# Fitting a Helical Minibinder to Protein ApaG

How can a helix grip a surface made of strands and loops? The site on Protein ApaG from Cytophagales mixes greasy side chains, charged groups and exposed backbone. A binder must cover the nonpolar patches without burying polar atoms that have no partner.

Target sequence: MNTTTTQGVTVTVTTNYLPDYSSPGQEHYVFAYKIDIRNNGEYTVKLLRRHWYIYDANGVTREVEGEGVVGQQPTLEPGDSHQYVSGCNLKSGLGKMRGTYQMERLVDGKEFTVDIPEFTLVVPYRLN

Starting design, a 64-residue minibinder: QNFTKEEREEIYEAAKEILVYLNEELKIYEEKAKKTGNPEYKRKAKELLGMIIRIMQLMGFAFQ

Co-folded model of the target and the binder:
């Protein structure tokens, strides 16, 4: 569980390796990640875009950028939260993700960047 | 079998709607499982997570 707060917006990430959806012999490792986004600030904010950097221990880095999160652009009043689950595949059993959300403060339209805490993607049997 | 550009866009939008629904359902059953300890809710949550992941795989993780 990793957490970071940027300008009152708290992002928390947890991850799971999914062996039933992975094929190690085919270099295909699938992970789920669950994200909680909580507005602990004083202004209503809207999530506009996400930007991911995905690092695979085989040396490859990928970027993913787009509107919203899993098809949604949640608006968060002070105290609100939004949770979602998504997935990531790696060609090795070890990697990392980090990224940002682009947010909009609704009262004046000011945009700002919220950090997503870096988190590791690792198959459990590599931890021993 | 190839789909037209319009057909691919329709499939993408349908997958998005389904993923939104499944994510909302997953939250509900995860919360029920925590509150009650009922293994039936935990089993349902696992099924919903699996559906989310299968759709993600079919769409090439387009919604990461």
């Amino acid at each position: 569980m990793n957490t970071t707060t940027t300008q009152g917006v708290t992002v928390t990430v947890t991850t799971n390796y999914l062996p039933d959806y992975s094929s190690p012999g085919q270099e295909h490792y699938v992970f789920a990640y669950k994200i909680d986004i909580r507005n602990n600030g004083e202004y209503t904010v809207k999530l506009l875009r996400r930007h991911w950097y995905i690092y695979d221990a085989n040396g490859v880095t990928r970027e993913v950028e787009g509107e919203g999160v899993v098809g949604q652009q949640p608006t968060l009043e002070p105290g609100d939260s939004h949770q979602y689950v998504s997935g990531c595949n790696l060609k090795s059993g070890l990697g990392k993700m980090r990224g940002t959300y682009q947010m909009e403060r609704l009262v004046d339209g000011k945009e700002f960047t919220v950090d997503i805490p870096e988190f590791t993607l690792v198959v459990p049997y590599r931890l021993n | 079998q190839n789909f037209t550009k319009e057909e691919r866009e329709e499939i993408y939008e349908a997958a998005k709607e389904i993923l939104v629904y499944l994510n909302e359902e997953l939250k509900i059953y995860e919360e029920k499982a925590k509150k009650t300890g009922n293994p039936e809710y935990k089993r349902k949550a696992k099924e919903l997570l699996g559906m989310i992941i299968r759709i993600m795989q079919l769409m090439g993780f387009a919604f990461q």

Every structure and every verdict on binding here comes from computation, not experiment. Each design is compared with the parent, the best design so far. Edits are always to the binder, which meets the site with two helices and a C-terminal tail; target residues are marked as such.

## 1. Position 64

Gln64 ends the tail, where its side chain touches target Val64 and hydrogen-bonds to the backbone of target Gly87. What happens on changing glutamine 64 to alanine?

Prediction: The design ranks better and becomes the parent. Alanine gives up the Gly87 bond but keeps the Val64 contact and a backbone bond to target Arg50, while binder Phe63 gains a backbone bond to target Ser86. The tail may settle more easily without the amide.

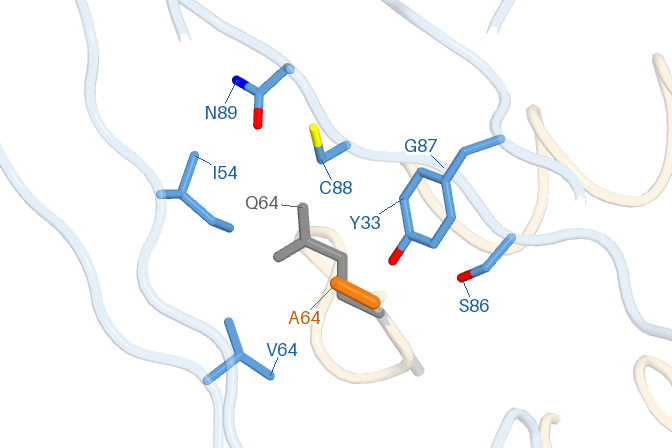
Glutamine 64 (old, gray) to alanine (new, orange), with target residues in blue, including Val64, Ser86 and Gly87. In every panel, a dashed line is a polar contact in that particular model; only those that persist from model to model count as bonds in the text.

## 2. Positions 20 and 27

On the first helix, Val20 rests against target Gly71 and Gln72, and Lys27 touches target Gln83 and bonds to its backbone. How do valine 20 to tyrosine and lysine 27 to alanine fare together?

Prediction: The pair ranks worse. Tyrosine retains only Gln72, and alanine has no stable partner. Either loss could be responsible.

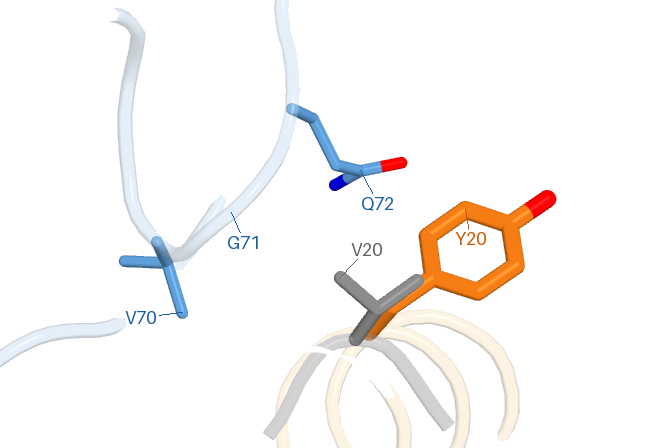
Valine 20 to tyrosine, beside target Val70, Gly71 and Gln72.

## 3. Position 61

In the tail, Phe61 lies against target Val30, Gly87, Cys88 and Asn89. What follows from phenylalanine 61 to serine?

Prediction: This design ranks far worse, with no reliable placement on the target. A small hydroxyl probably cannot replace the broad nonpolar face of the ring.

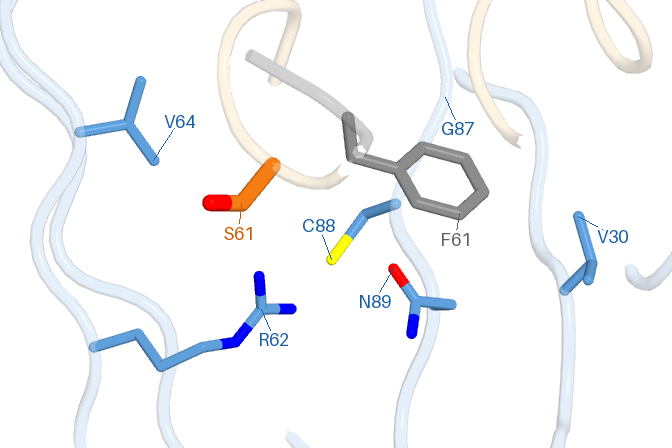
Phenylalanine 61 to serine, with target Val30, Gly87, Cys88 and Asn89.

## 4. Position 49

Leu49, on the second helix, only grazes target Ala32 and Val85. What does leucine 49 to phenylalanine do?

Prediction: The ranking is essentially unchanged, and the parent stays. The ring sits against both residues and reaches target Leu18, so added contact does not guarantee a gain.

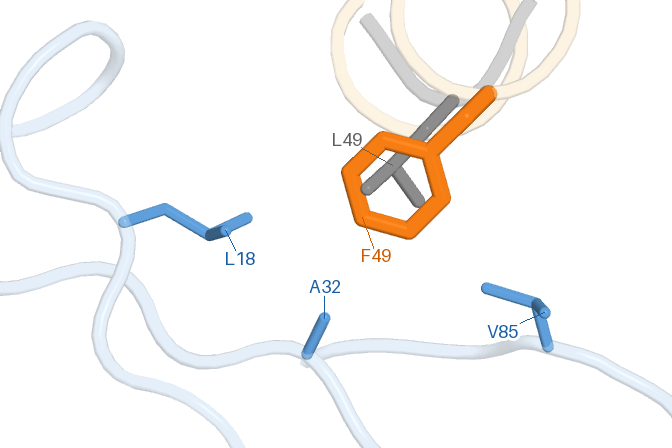
Leucine 49 to phenylalanine, near target Leu18, Ala32 and Val85.

## 5. Positions 23 and 52

Asn23, on the first helix, touches target Tyr84 and hydrogen-bonds to the backbone of target Val85, a residue that Ile52 brushes from the second helix. Where do asparagine 23 to serine and isoleucine 52 to histidine lead?

Prediction: They rank far worse, and the binding mode becomes uncertain. Serine may be too short for the backbone bond, or histidine too polar for its surroundings.

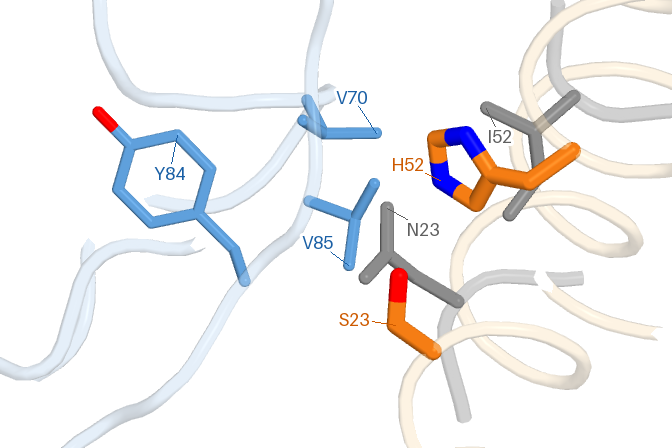
Asparagine 23 to serine and isoleucine 52 to histidine, with target Val70, Tyr84 and Val85.

## 6. Position 64

The parent's Ala64 touches target Val64 and bonds through its backbone to target Arg50. How does alanine 64 to tyrosine compare?

Prediction: Tyrosine ranks worse. It keeps those contacts, reaches target Trp52, Ile54 and Cys88, and hydrogen-bonds to target Arg62 and Asn89. The contacts alone do not explain the decline.

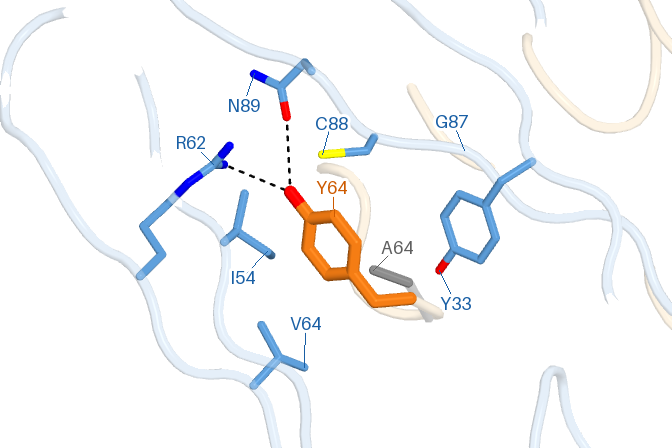
Alanine 64 to tyrosine, among target Ile54, Arg62, Val64, Cys88 and Asn89.

## 7. Positions 62 and 64

Binder Ala62 and Ala64 both make backbone bonds to target Arg50, and the latter touches target Val64. What comes of alanine 62 to threonine with alanine 64 to glutamate?

Prediction: The result ranks worse. Glutamate adds a salt bridge to target Arg62 and contact with target Cys88, but threonine loses the bond to Arg50. That loss, or a charge placed among nonpolar groups, may outweigh the bridge.

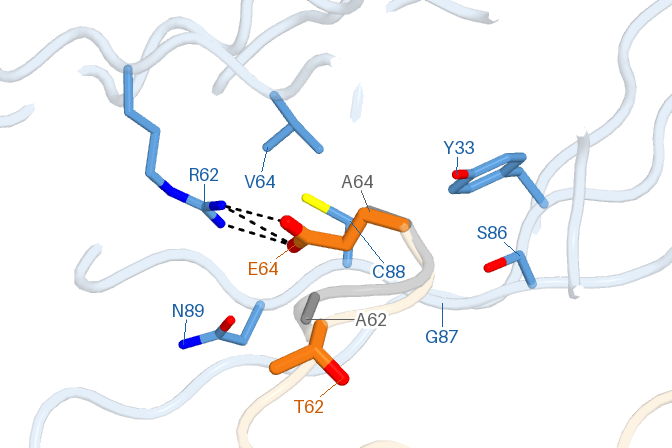
Alanine 62 to threonine and alanine 64 to glutamate, with target Arg62, Val64 and Cys88.

## 8. Position 19

Leu19, on the first helix, leans on Val70 in a target loop. What is the effect of leucine 19 to phenylalanine?

Prediction: It ranks far worse, and no dependable complex emerges. Both side chains are hydrophobic, so the ring's size or shape is the likelier problem.

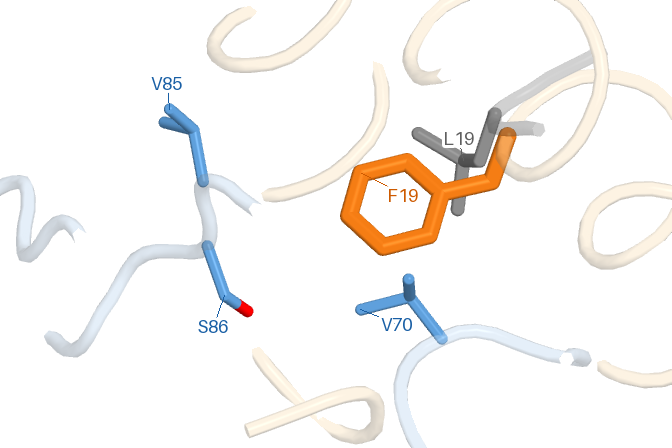
Leucine 19 to phenylalanine, near target Val70, Val85 and Ser86.

## 9. Positions 24, 27 and 63

Glu24 skims target Gln72, Lys27 bonds to the backbone of target Gln83, and Phe63 makes a backbone bond to target Ser86. How does a design with glutamate 24 to lysine, lysine 27 to alanine and phenylalanine 63 to leucine rank?

Prediction: It ranks better, and all three edits pass into the new parent. Lys24 still skims Gln72, Ala27 makes no lasting contact, and Leu63 lightly meets target Arg50, Val70 and Ser86. These contacts leave the gain unexplained, though the lysine's bond at 27 appears dispensable.

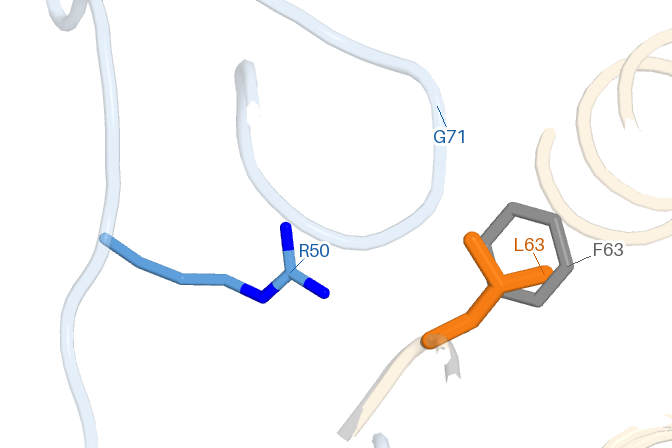
Phenylalanine 63 to leucine, with target Arg50 and Gly71.

## 10. Positions 16, 19 and 24

Along the first helix, Lys16 touches target Gly71, Leu19 meets target Val70, and Lys24 brushes target Gln72. What about lysine 16 to glutamine, leucine 19 to glutamate and lysine 24 to arginine?

Prediction: The trio ranks far worse and cannot be placed with confidence. A carboxylate against Val70 is a plausible cause, although the other edits may contribute.

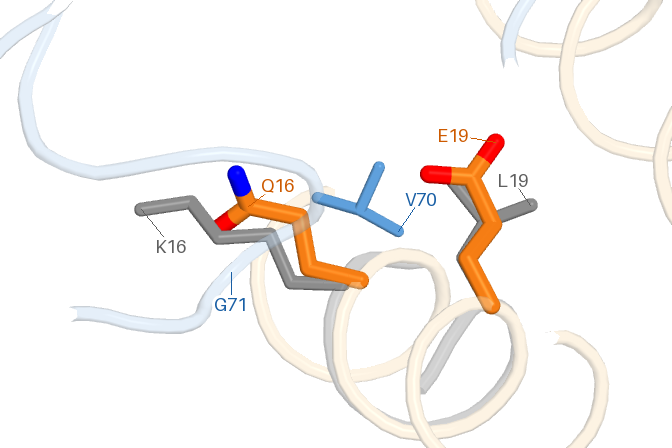
Lysine 16 to glutamine and leucine 19 to glutamate, beside target Val70 and Gly71.

## 11. Positions 30 and 46

Glu30, on the first helix, forms a salt bridge with target Lys34, while Lys46, on the second, just reaches target Asp20. What results from glutamate 30 to methionine and lysine 46 to methionine?

Prediction: The design ranks far worse, without a trustworthy pose. Each edit removes a charge that faces an opposite one, which may help orient the helices.

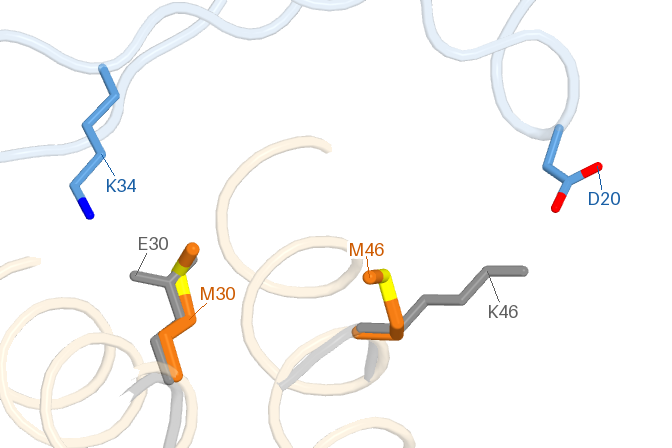
Glutamate 30 to methionine and lysine 46 to methionine, laid onto the parent's pose, with target Asp20 and Lys34.

## 12. Positions 57 and 64

Gln57, on the second helix, hydrogen-bonds to the backbone of target Tyr21, and Ala64 touches target Val64 and bonds to target Arg50. How do glutamine 57 to isoleucine and alanine 64 to leucine perform?

Prediction: Together they rank better and are carried forward. Ile57 lies against Tyr21, and Leu64 adds target Trp52, Ile54 and Cys88 to alanine's contacts. Binder Arg54 now bonds to Tyr21, and binder Met56 settles against target Val70 and Ser86. Better nonpolar fit is a likely reason, but neither edit is tested alone.

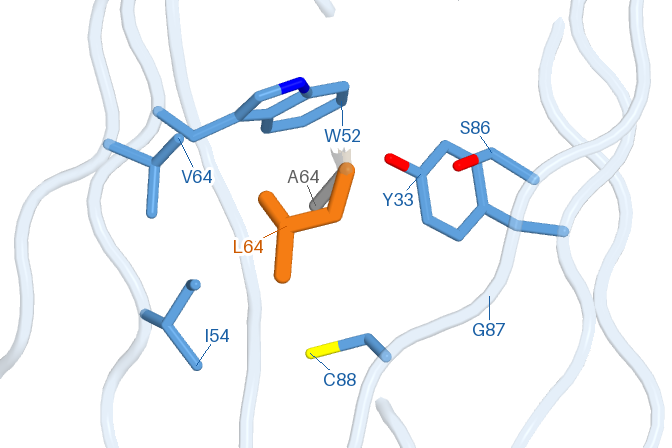
Alanine 64 to leucine, among target Trp52, Ile54, Val64 and Cys88.

## 13. Positions 63 and 64

Leu63 lightly touches target Arg50, Val70 and Ser86, and Leu64 covers target Trp52, Ile54, Val64 and Cys88. What if the starting residues return, through leucine 63 to phenylalanine and leucine 64 to glutamine?

Prediction: This version ranks worse. Phenylalanine makes the same faint contacts as leucine. Glutamine regains its bond to target Gly87 but keeps only Val64 of the nonpolar patch, probably a poor exchange.

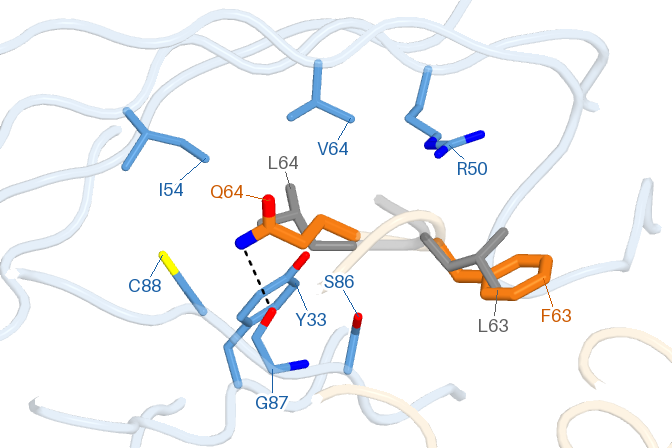
Leucine 63 to phenylalanine and leucine 64 to glutamine, with target Arg50, Ile54, Val64 and Gly87.

## 14. Position 19

Leu19 still rests on target Val70. How does the helix respond to leucine 19 to proline?

Prediction: The design ranks far worse. Proline hardly reaches Val70, and binder Lys16 loses target Gly71, although binder Leu64 picks up target Tyr33. Proline lacks a backbone NH and may distort the helix as well as thinning the contact.

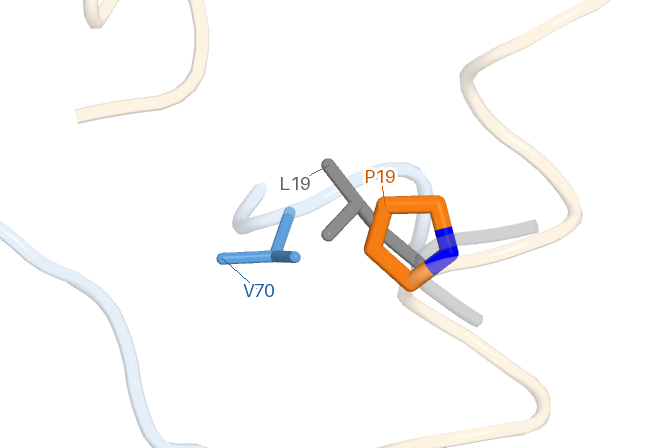
Leucine 19 to proline, beside target Val70.

## 15. Positions 23 and 63

Asn23 touches target Tyr84 and bonds to the backbone of target Val85, while Leu63 grazes target Arg50, Val70 and Ser86. What do asparagine 23 to valine and leucine 63 to arginine bring?

Prediction: They rank far worse, leaving the pose in doubt. Valine's side chain cannot hydrogen-bond, and arginine may be repelled by Arg50.

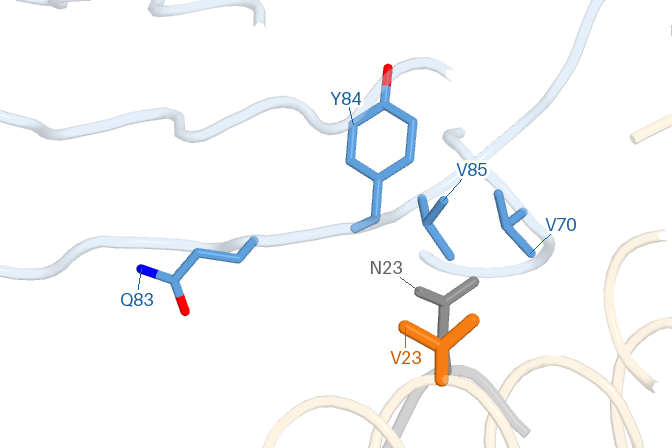
Asparagine 23 to valine, with target Gln83, Tyr84 and Val85.

## 16. Positions 20, 23 and 61

Val20 meets target Gly71 and Gln72, Asn23 meets target Tyr84 and Val85, and Phe61 covers target Val30 and Gly87 through Asn89. What happens with valine 20 to tyrosine, asparagine 23 to tryptophan and phenylalanine 61 to methionine?

Prediction: This combination ranks far worse and finds no convincing position. The new rings may crowd the first helix's interface, and methionine lacks phenylalanine's flat face. Their effects cannot be separated.

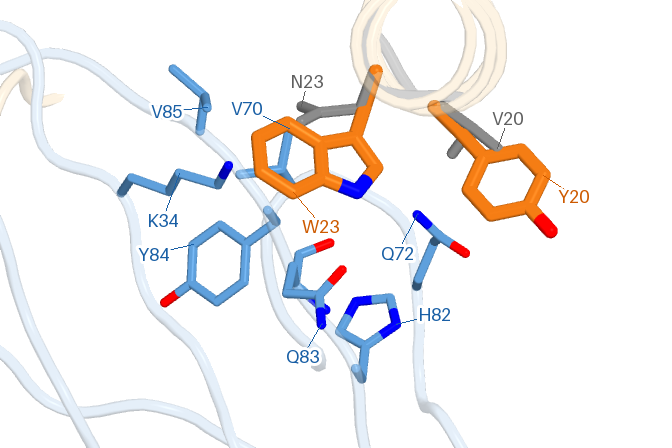
Valine 20 to tyrosine and asparagine 23 to tryptophan, laid onto the parent's pose, with target Gln72, Tyr84 and Val85.

## 17. Positions 30 and 63

Glu30 pairs with target Lys34, and Leu63 sits loosely by target Arg50, Val70 and Ser86. How do glutamate 30 to isoleucine and leucine 63 to arginine turn out?

Prediction: The pair ranks far worse, with an unreliable pose. Isoleucine cannot form the salt bridge, and arginine again brings positive charge near Arg50. Either could account for the drop.

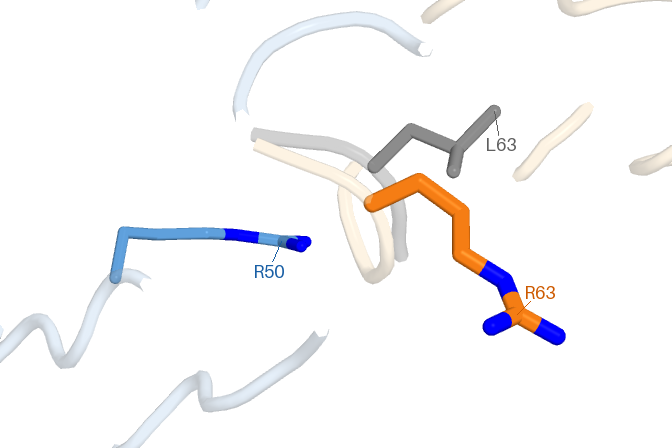
Leucine 63 to arginine, next to target Arg50.

## 18. Positions 27 and 62

Ala27 has no stable target partner, and Ala62 makes a backbone bond to target Arg50. What follows from alanine 27 to leucine and alanine 62 to arginine?

Prediction: The design ranks better and takes over as parent. Leu27 reaches target Gln83, binder Asn23 now also nestles against target Val85, and binder Arg62 keeps the backbone bond. Closer packing along the first helix may explain the gain, though the arginine could contribute.

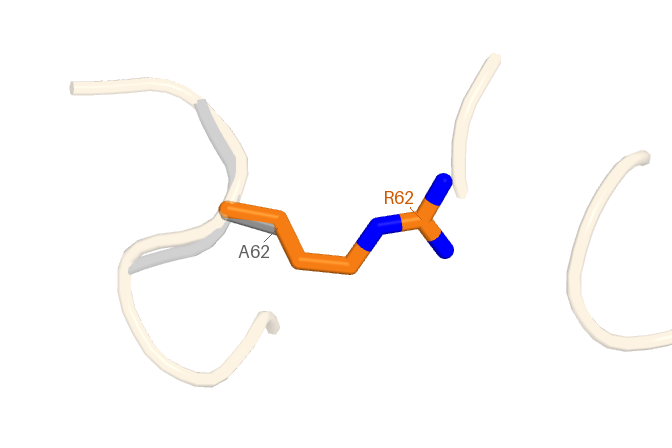
Alanine 62 to arginine, with no target residue close enough to be drawn.

## 19. Position 56

Met56 extends from the second helix to target Val70 and Ser86. What does methionine 56 to serine do?

Prediction: Serine ranks far worse. It only brushes target Ser86 and Gly87, and binder Leu64 trades target Trp52 for Tyr33. The shorter side chain probably leaves a gap that unsettles the tail.

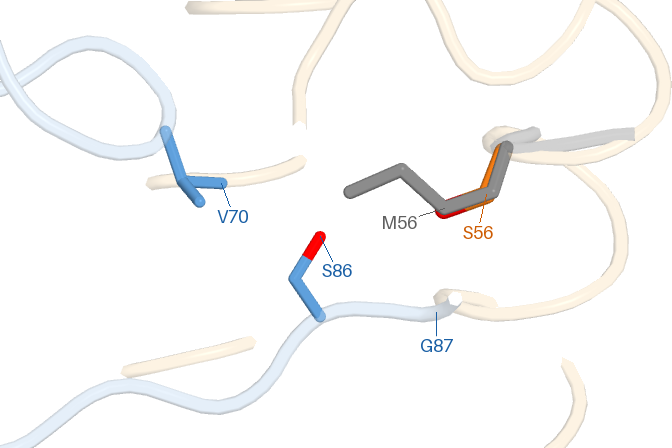
Methionine 56 to serine, with target Val70, Ser86 and Gly87.

## What this target wants

Design 18 is the best overall. It ranks far better than the start, and its interface is predicted with confidence.

Final sequence: QNFTKEEREEIYEAAKEILVYLNKELLIYEEKAKKTGNPEYKRKAKELLGMIIRIMILMGFRLL

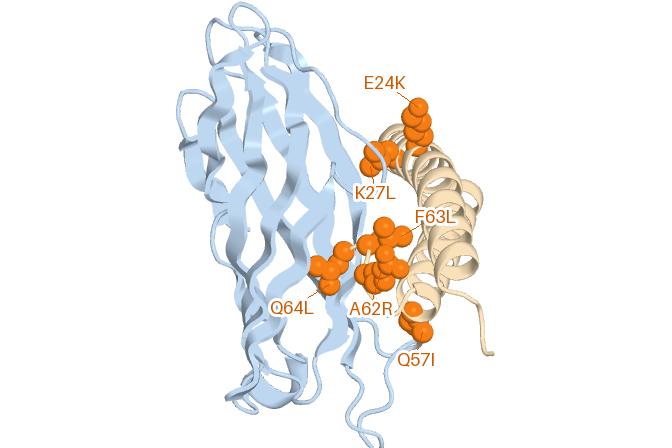
The final complex, with the target pale blue, the binder pale orange and side chains that differ from the start as orange spheres.

The predictions most clearly favor leucine at binder position 19, against target Val70; a long nonpolar methionine at 56, against target Val70 and Ser86; and an aromatic phenylalanine at 61, over target Val30 and Cys88. Single edits at each position cost a great deal.

With less certainty, because these positions change only alongside others, they favor Asn23 bonding to the backbone of target Val85 and Glu30 pairing with target Lys34. The same caution applies to aliphatic side chains at 27, 57 and 64: leucine on target Gln83, isoleucine on target Tyr21, and leucine on the patch around target Trp52 and Ile54. The best design also keeps the tail's backbone bonds to target Arg50.

The predictions argue against phenylalanine or proline at 19, serine at 56 or 61, and tyrosine or glutamine at 64. Designs with tyrosine at 20, arginine at 63 or glutamate at 19 or 64 also rank worse, though always with other edits. Side chains of suitable shape and polarity appear to matter more here than simply adding contacts.